# Designing a minibinder for an HTH marR-type domain-containing protein

Target: MTASSRPQPTAGADAPAEADPLRVWFRFIRLHRRVSAAVAAELRAVGLSIPQFDVLSTLSEREGLTQQDLAERLYVTKGNVSGLIDRLVEAGLVERRPIPGDRRSHALHLTEAGLALARTGIAAQRAYVTRTLGRLPPGDVAELERVVLAWRDAARADSG

Starting minibinder: GTIFTEEDFREFYEQLQEMLRIREAAERGEDPDGEYADPSFRFILAQLQWLARNYPEELAKFA

Predicted structure:
């Protein structure tokens, strides 16, 4: 039977009576993009791109990571992160230090300027989260967290 | 009808157009905020393009 391939609720009511997971998925996707674009704009205002901020903020929490460690933590390829690190070193924000007994890898550390910029970016991101998600009623924030964790668990079970 | 409202389609359309403009600029070497370089950007764009392929007439209303 191939009557229709599109999901279709009944009448053209303002909103369907019950949530459809595919509709929720695309609203989540829309929200994710909106938040990412807003954070990118906040970071640009302080001189950071999103990938630069990801590296700097990660190193501000855990210095001494290698490029491979960063690639794994940021879910990007080692090649992609290598060029970014080169630019951050040239900008005076990151430095490479040798690792005793490891000639292949370098430990990555923030310079003083890199740490200051990381803190500025973190503050900008926190301010955004506070004035958006943080303005929801605390009960709604707690419920969202519960649902997000349940969704994560369902996704883990499917792929595990 | 569909499971999406007209407001959903308007928002999807606007977001898709913005992301396509960012991709076009990035293909010319212009990605100053690093948005196109972010793997999540390309994933989201693919999702919205899927939506556009499945609801072409609904999105065309906003062209």
């Amino acid at each position: 039977m191939t009557a229709s391939s599109r999901p279709q609720p009944t009448a053209g009511a303002d909103a369907p009576a019950e949530a459809d997971p595919l509709r929720v998925w695309f609203r989540f996707i829309r929200l994710h993009r909106r938040v990412s674009a807003a954070v990118a704009a906040e970071l640009r205002a302080v001189g950071l791109s999103i990938p630069q901020f990801d590296v700097l903020s990660t190193l501000s929490e855990r210095e001494g990571l290698t490029q491979q460690d960063l690639a794994e933590r940021l879910y990007v390829t080692k090649g992609n992160v290598s060029g970014l690190i080169d630019r951050l070193v040239e900008a005076g924000l990151v430095e490479r230090r040798p690792i005793p007994g490891d000639r292949r890898s370098h430990a990555l550390h923030l310079t003083e300027a890199g740490l200051a910029l990381a803190r500025t970016g973190i503050a900008a991101q926190r301010a955004y989260v506070t004035r958006t998600l943080g303005r929801l009623p605390p009960g709604d924030v707690a419920e969202l967290e519960r649902v997000v964790l349940a969704w994560r668990d369902a996704a883990r079970a499917d792929s595990g | 009808g569909t499971i999406f409202t007209e407001e959903d389609f308007r928002e999807f359309y606007e977001q898709l157009q913005e992301m396509l403009r960012i991709r076009e600029a990035a293909e010319r070497g212009e990605d100053p905020d690093g948005e196109y370089a972010d793997p999540s950007f390309r994933f989201i764009l693919a999702q919205l393009q899927w939506l556009a392929r499945n609801y072409p007439e609904e999105l065309a209303k906003f062209a």

Every structure and outcome here is computed, not measured.

## 1. D33→E/Q47→E

We begin with binder loop residue D33, salt-bridged to target R44, and Q47 in helix 2, hydrogen-bonded to target W25. The variant comes out behind in the prediction. E47 keeps its contacts, but E33 loses the bridge, so the longer acid may fit poorly.

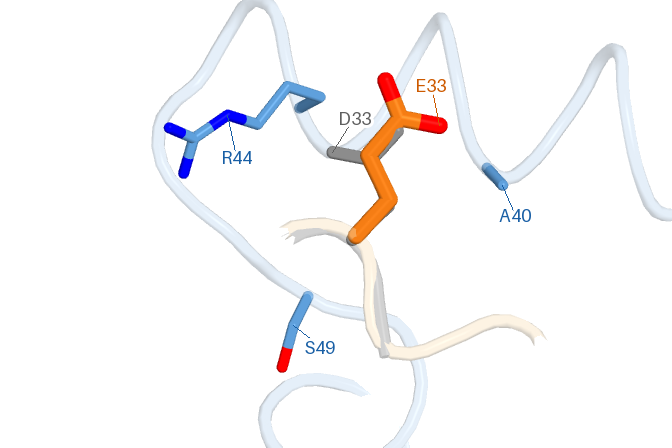
D33→E near target A40, R44 and S49, with the old side chain gray, the new orange and the target blue. Each close-up shows one of several predicted models, with close polar atoms joined by dashes; some don't hold up in repeat predictions, and the text doesn't count them.

## 2. G1→S/I3→Y/Q15→M

At the binder's tip, G1 has no stable partner, while I3 rests against target D20, L22 and R23. Q15, in helix 1, hydrogen-bonds to target R30's backbone. These mutations are predicted to diminish binding. Y3 gains a hydrogen bond to target D20, but those to R23 and R30 disappear, perhaps a poor trade.

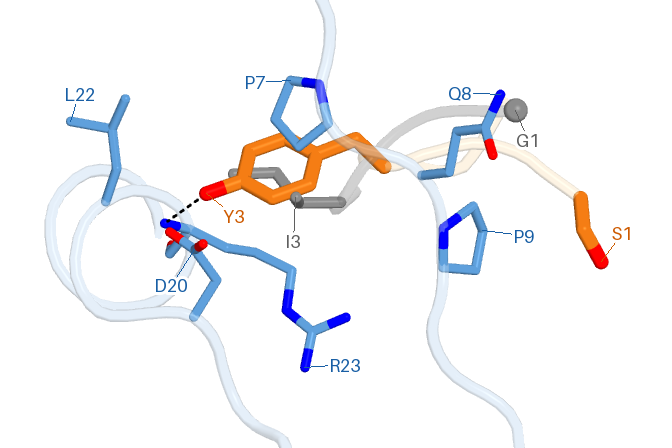
I3→Y and G1→S near target P7, P9, D20, L22 and R23.

## 3. L51→A

Binder L51, in helix 2, leans on target F26. Trimming it is predicted to boost binding, giving us a new baseline. Alanine only grazes F26, while binder D8 gains contact with target R30. Possibly the smaller side chain lets the helices settle more closely.

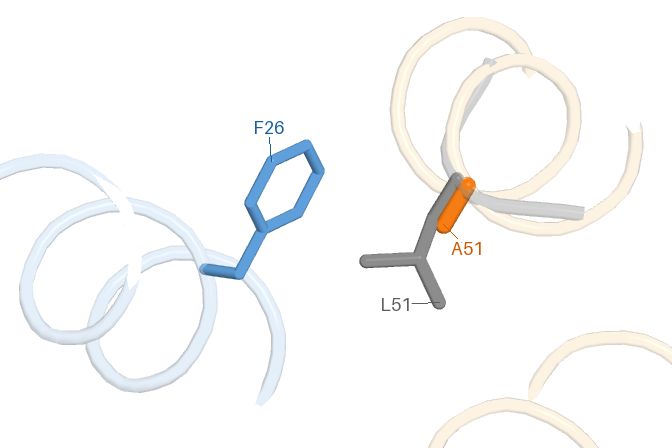
L51→A beside target F26.

## 4. I22→V/P39→F/L48→V

These binder positions are peripheral: I22 brushes target R33, L48 brushes I29 and R30, and P39 now has no lasting contact. The variant is inferior by the score. F39 finds no partner and V48 loses touch, but such small differences explain little.

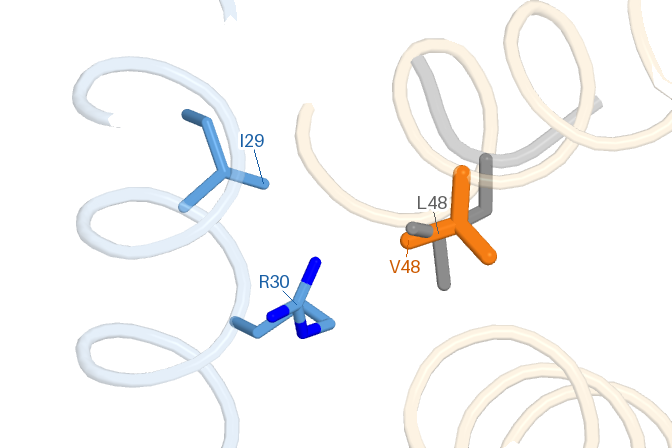
L48→V near target I29 and R30.

## 5. D8→E

In helix 1, binder D8 forms salt bridges with target R27 and R30. Lengthening it is predicted to destabilize the complex. Both bridges survive, but binder I3 loses its backbone hydrogen bond and E11 its packing on target R30. The extra reach may displace its neighbors.

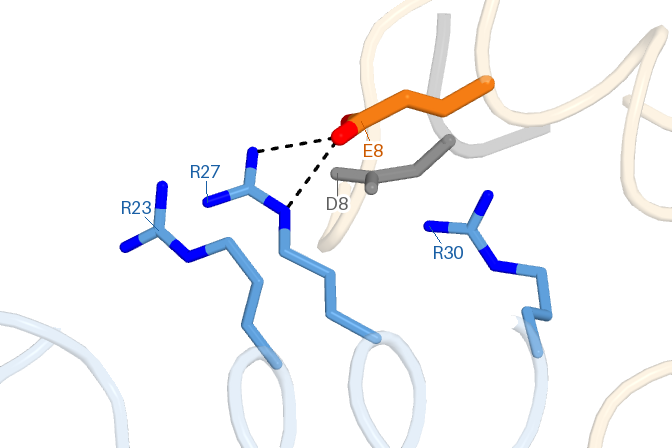
D8→E among target R23, R27 and R30.

## 6. E11→D/M19→E/P39→E

Binder E11 salt-bridges target R30, M19 lies against target R33, and P39 is free. This trio comes out far behind in the prediction. The binder shifts, and although E19 pairs with R33, D11 hardly reaches R30 and other bridges break. Acids apparently need the right placement, even among arginines.

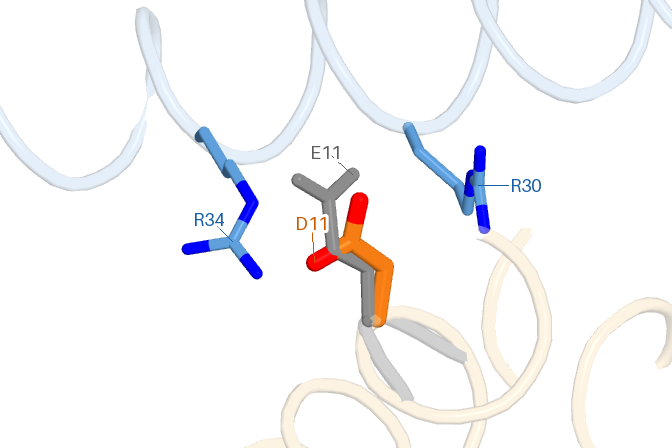
E11→D near target R30 and R34.

## 7. P32→R/D38→Y

Binder loop residue P32 only skims target S49, and D38, in the same loop, skims I50. The pair is predicted to stabilize the complex and becomes the baseline. Y38 lies against target I50, P51 and V76 and hydrogen-bonds to D54. Binder R32 sits near the like charge of target R44, so tyrosine seems the likelier contributor, though neither is tested alone.

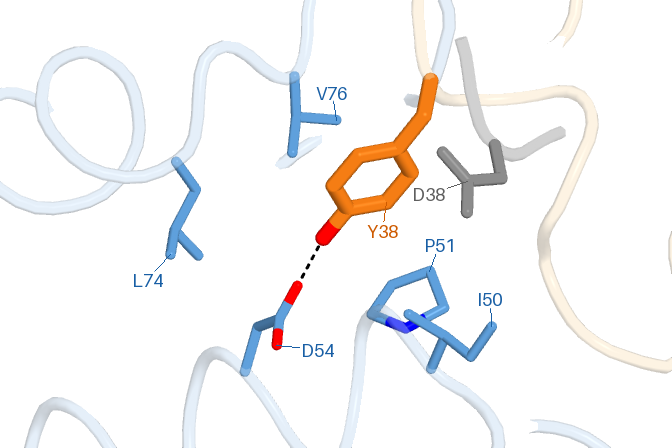
D38→Y among target I50, P51, D54 and V76.

## 8. I3→P

Back at the tip, binder I3 touches target D20 and L22 and makes a backbone hydrogen bond to R23. Proline comes out behind in the prediction. It retains only D20, and its ring may constrain the loop unfavorably.

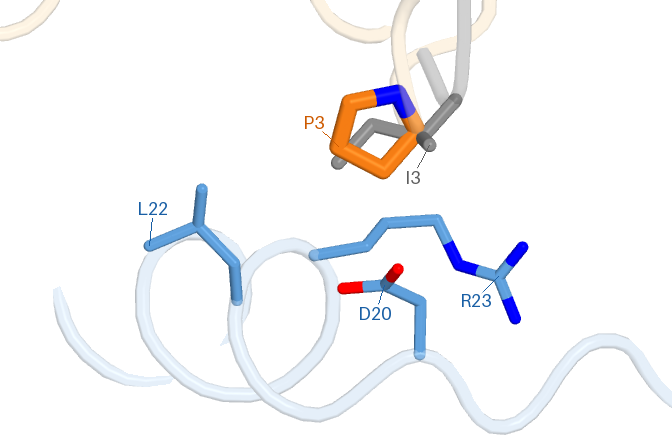
I3→P beside target D20, L22 and R23.

## 9. F4→M

Next door, binder F4 nestles against target R23 and F26. This lone mutation is predicted to diminish binding sharply. Methionine leaves both partners, the pose moves, and binder I3 loses its hydrogen bond. The flat aromatic ring probably anchors this end.

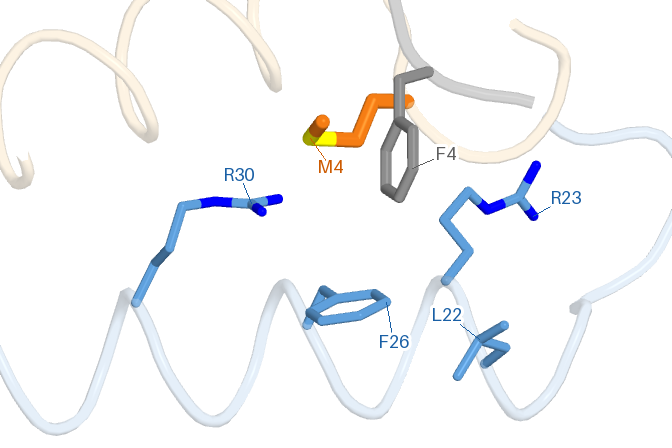
F4→M near target L22, R23, F26 and R30.

## 10. I3→V/A37→D

Now binder I3, on target D20, L22 and R23, changes along with loop residue A37, which has no regular partner. The prediction is essentially level, and the baseline stays. V3 keeps only D20, while D37 grazes target N80. So losing the R23 hydrogen bond need not be costly, unless something here compensates.

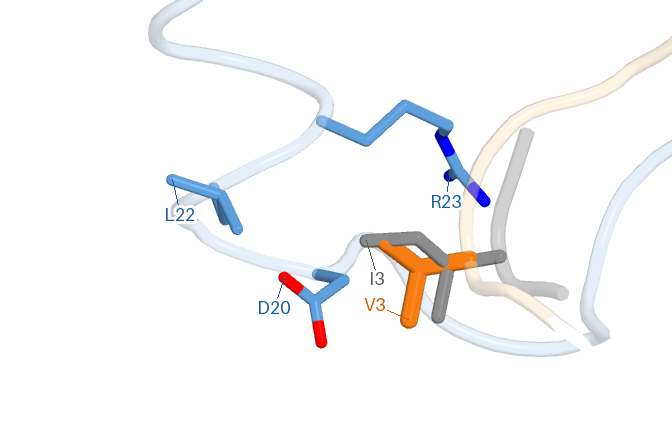
I3→V beside target D20, L22 and R23.

## 11. M19→Y/I44→Q/A51→Y

Binder M19 contacts target R33, I44 in helix 2 sits against I29, H32 and R33, and A51 is just within reach of F26. The variant is far inferior by the score. No reliable pose emerges, so we can only suspect crowding by the tyrosines or the loss of hydrophobic I44.

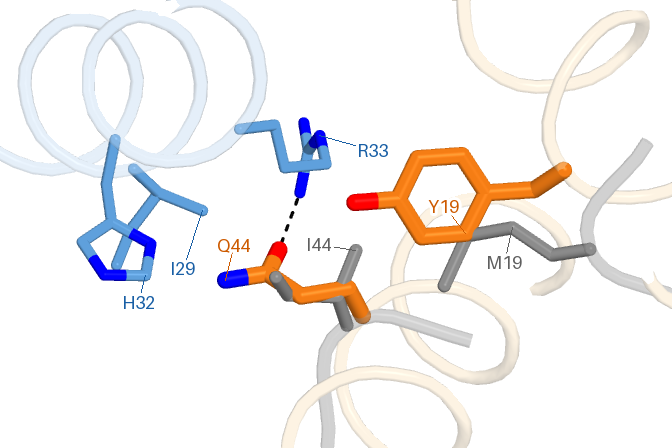
I44→Q and M19→Y with target I29, H32 and R33.

## 12. D8→S/E11→D/Q15→I

All three binder residues engage target R30, the acids through salt bridges and Q15 through a hydrogen bond. The mutations are predicted to destabilize the complex severely. D11 bridges target R30 and R34, and I15 still packs, but S8 gives up its bridges and the tip loosens from target R23. The lost charge may matter.

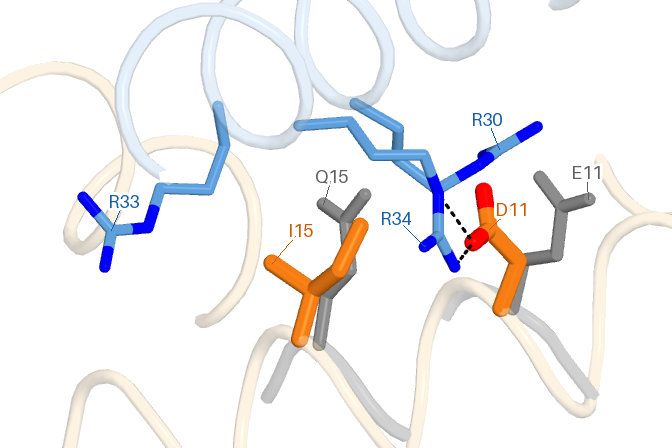
Q15→I and E11→D near target R30, R33 and R34.

## 13. Q15→W/L48→E

Binder Q15 lies along target R30 and R33, and L48, in helix 2, also meets R30. We see this variant come out far behind in the prediction. W15 extends to target R34 and A37, yet E48 scarcely touches R30. Tryptophan may be too bulky, or the new charge too buried.

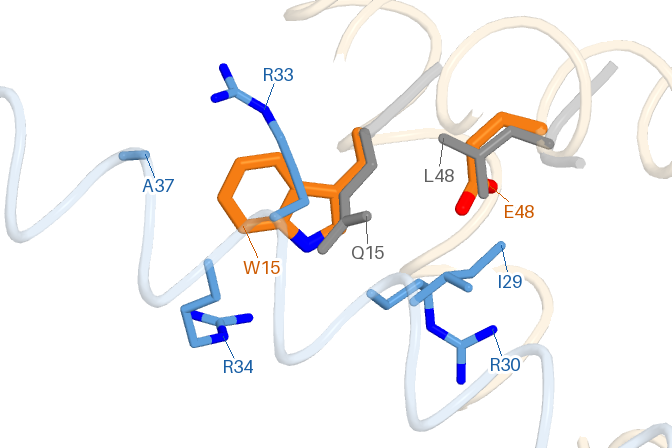
Q15→W and L48→E near target I29, R30, R33, R34 and A37.

## 14. F12→V/F43→W

Binder F12, in helix 1, covers target F26 and R30, while F43, in helix 2, meets W25. Changing both is predicted to diminish binding greatly. The binder cannot be placed with confidence. Valine may leave a gap, or tryptophan may not fit.

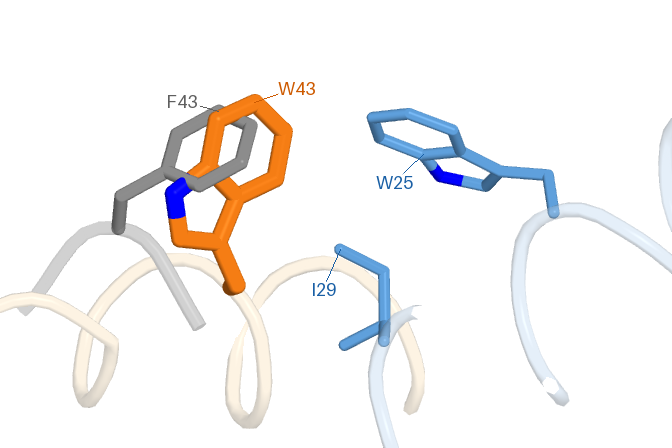
F43→W near target W25 and I29, with the variant laid onto the earlier pose.

## 15. F12→M/Q15→M/I22→N

Along binder helix 1, F12 contacts target F26 and R30, Q15 contacts R30 and R33, and I22 grazes R33. The variant is superior by the score and becomes the baseline. Both methionines keep those partners as the pose shifts. Binder R32 leaves target R44 for a backbone hydrogen bond to R87, and binder D33 engages S49. Flexible side chains may permit this, but Q15→M also appeared in variant 2, so we credit the combination.

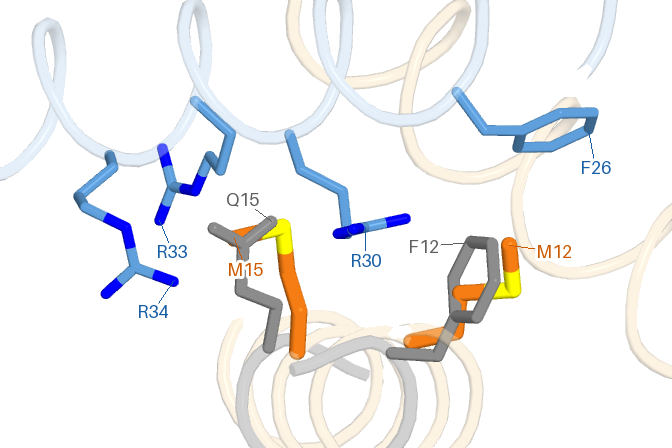
Q15→M and F12→M near target F26, R30, R33 and R34.

## 16. N22→R/L48→F

Binder N22 is at the edge of target R33, and L48 lightly touches F26, I29 and R30. The pair is far inferior by the score. Binder R22 approaches target R44, probably repelling it, while F48 makes no lasting contact and binder Q47 loses its packing on target W25.

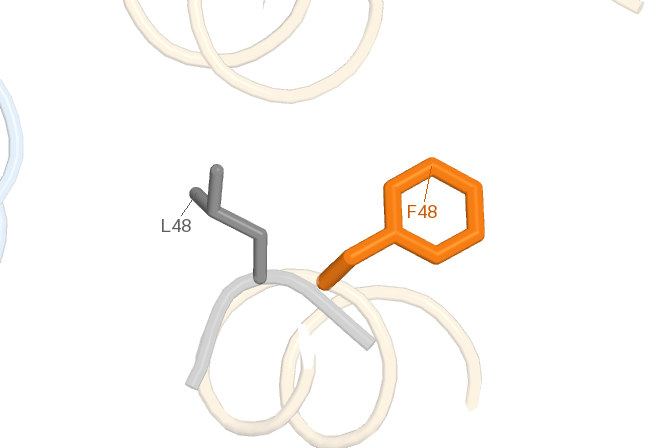
L48→F, with the old binder laid onto the new pose and no target residue close enough to draw.

## 17. D33→E

Binder D33 now hydrogen-bonds to target S49, salt-bridges R87 and touches P51 and L84. Glutamate is predicted to destabilize the complex markedly. The pose shifts, leaving E33 only glancing contact with S49 and P51. As variant 1 hinted, this loop seems to need the shorter acid.

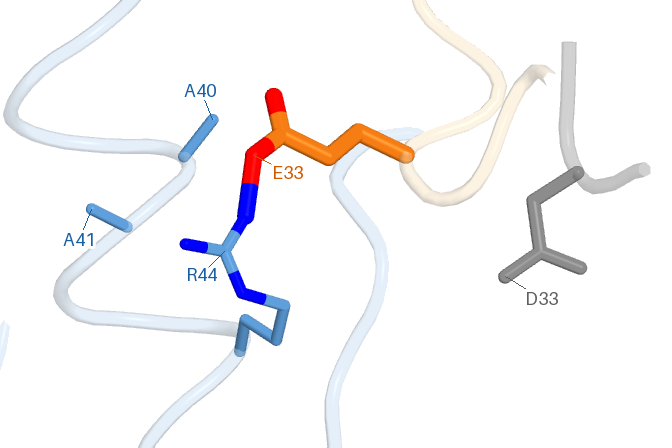
D33→E near target A40, A41 and R44, with the old binder laid onto the new pose.

## What this target wants

The best design is variant 15, carrying F12→M/Q15→M/I22→N/P32→R/D38→Y/L51→A. It comes out far ahead of the start in the prediction, with a confidently modelled interface.

Final sequence: GTIFTEEDFREMYEMLQEMLRNREAAERGEDRDGEYAYPSFRFILAQLQWAARNYPEELAKFA

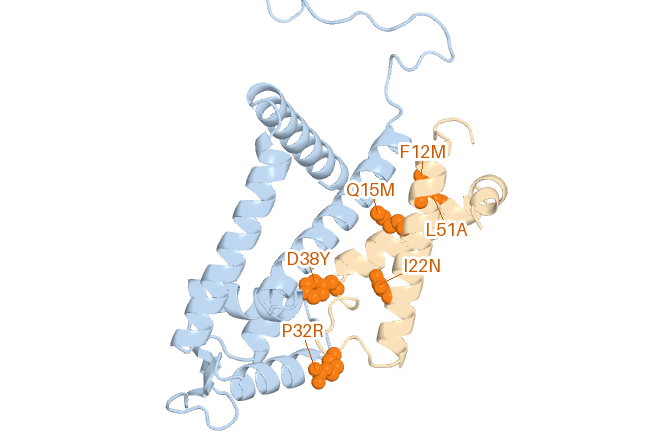
The final complex, with the target pale blue, the binder pale orange and side chains differing from the start as orange spheres.

The predictions favor a hydrophobic face against target W25, F26 and I29 and along the arginine side chains nearby. On the binder, that means aromatic F4, flexible M12 and M15, and small A51, supported by the retained M19, F43, I44 and W50 and by Q47's hydrogen bond to target W25.

They also favor acids of the right length: binder D8 and E11 for target R27 and R30, and binder D33 for target S49 and R87. Binder Y38 suits the patch at target I50, P51 and D54, offering both a ring and a hydroxyl.

On the binder, the clearest things to avoid are glutamate at 8 or 33, proline at 3 and methionine at 4. Shortening E11, replacing L48 and putting large rings at 15 or 51 also look unfavorable, though we see those only in combination with other mutations.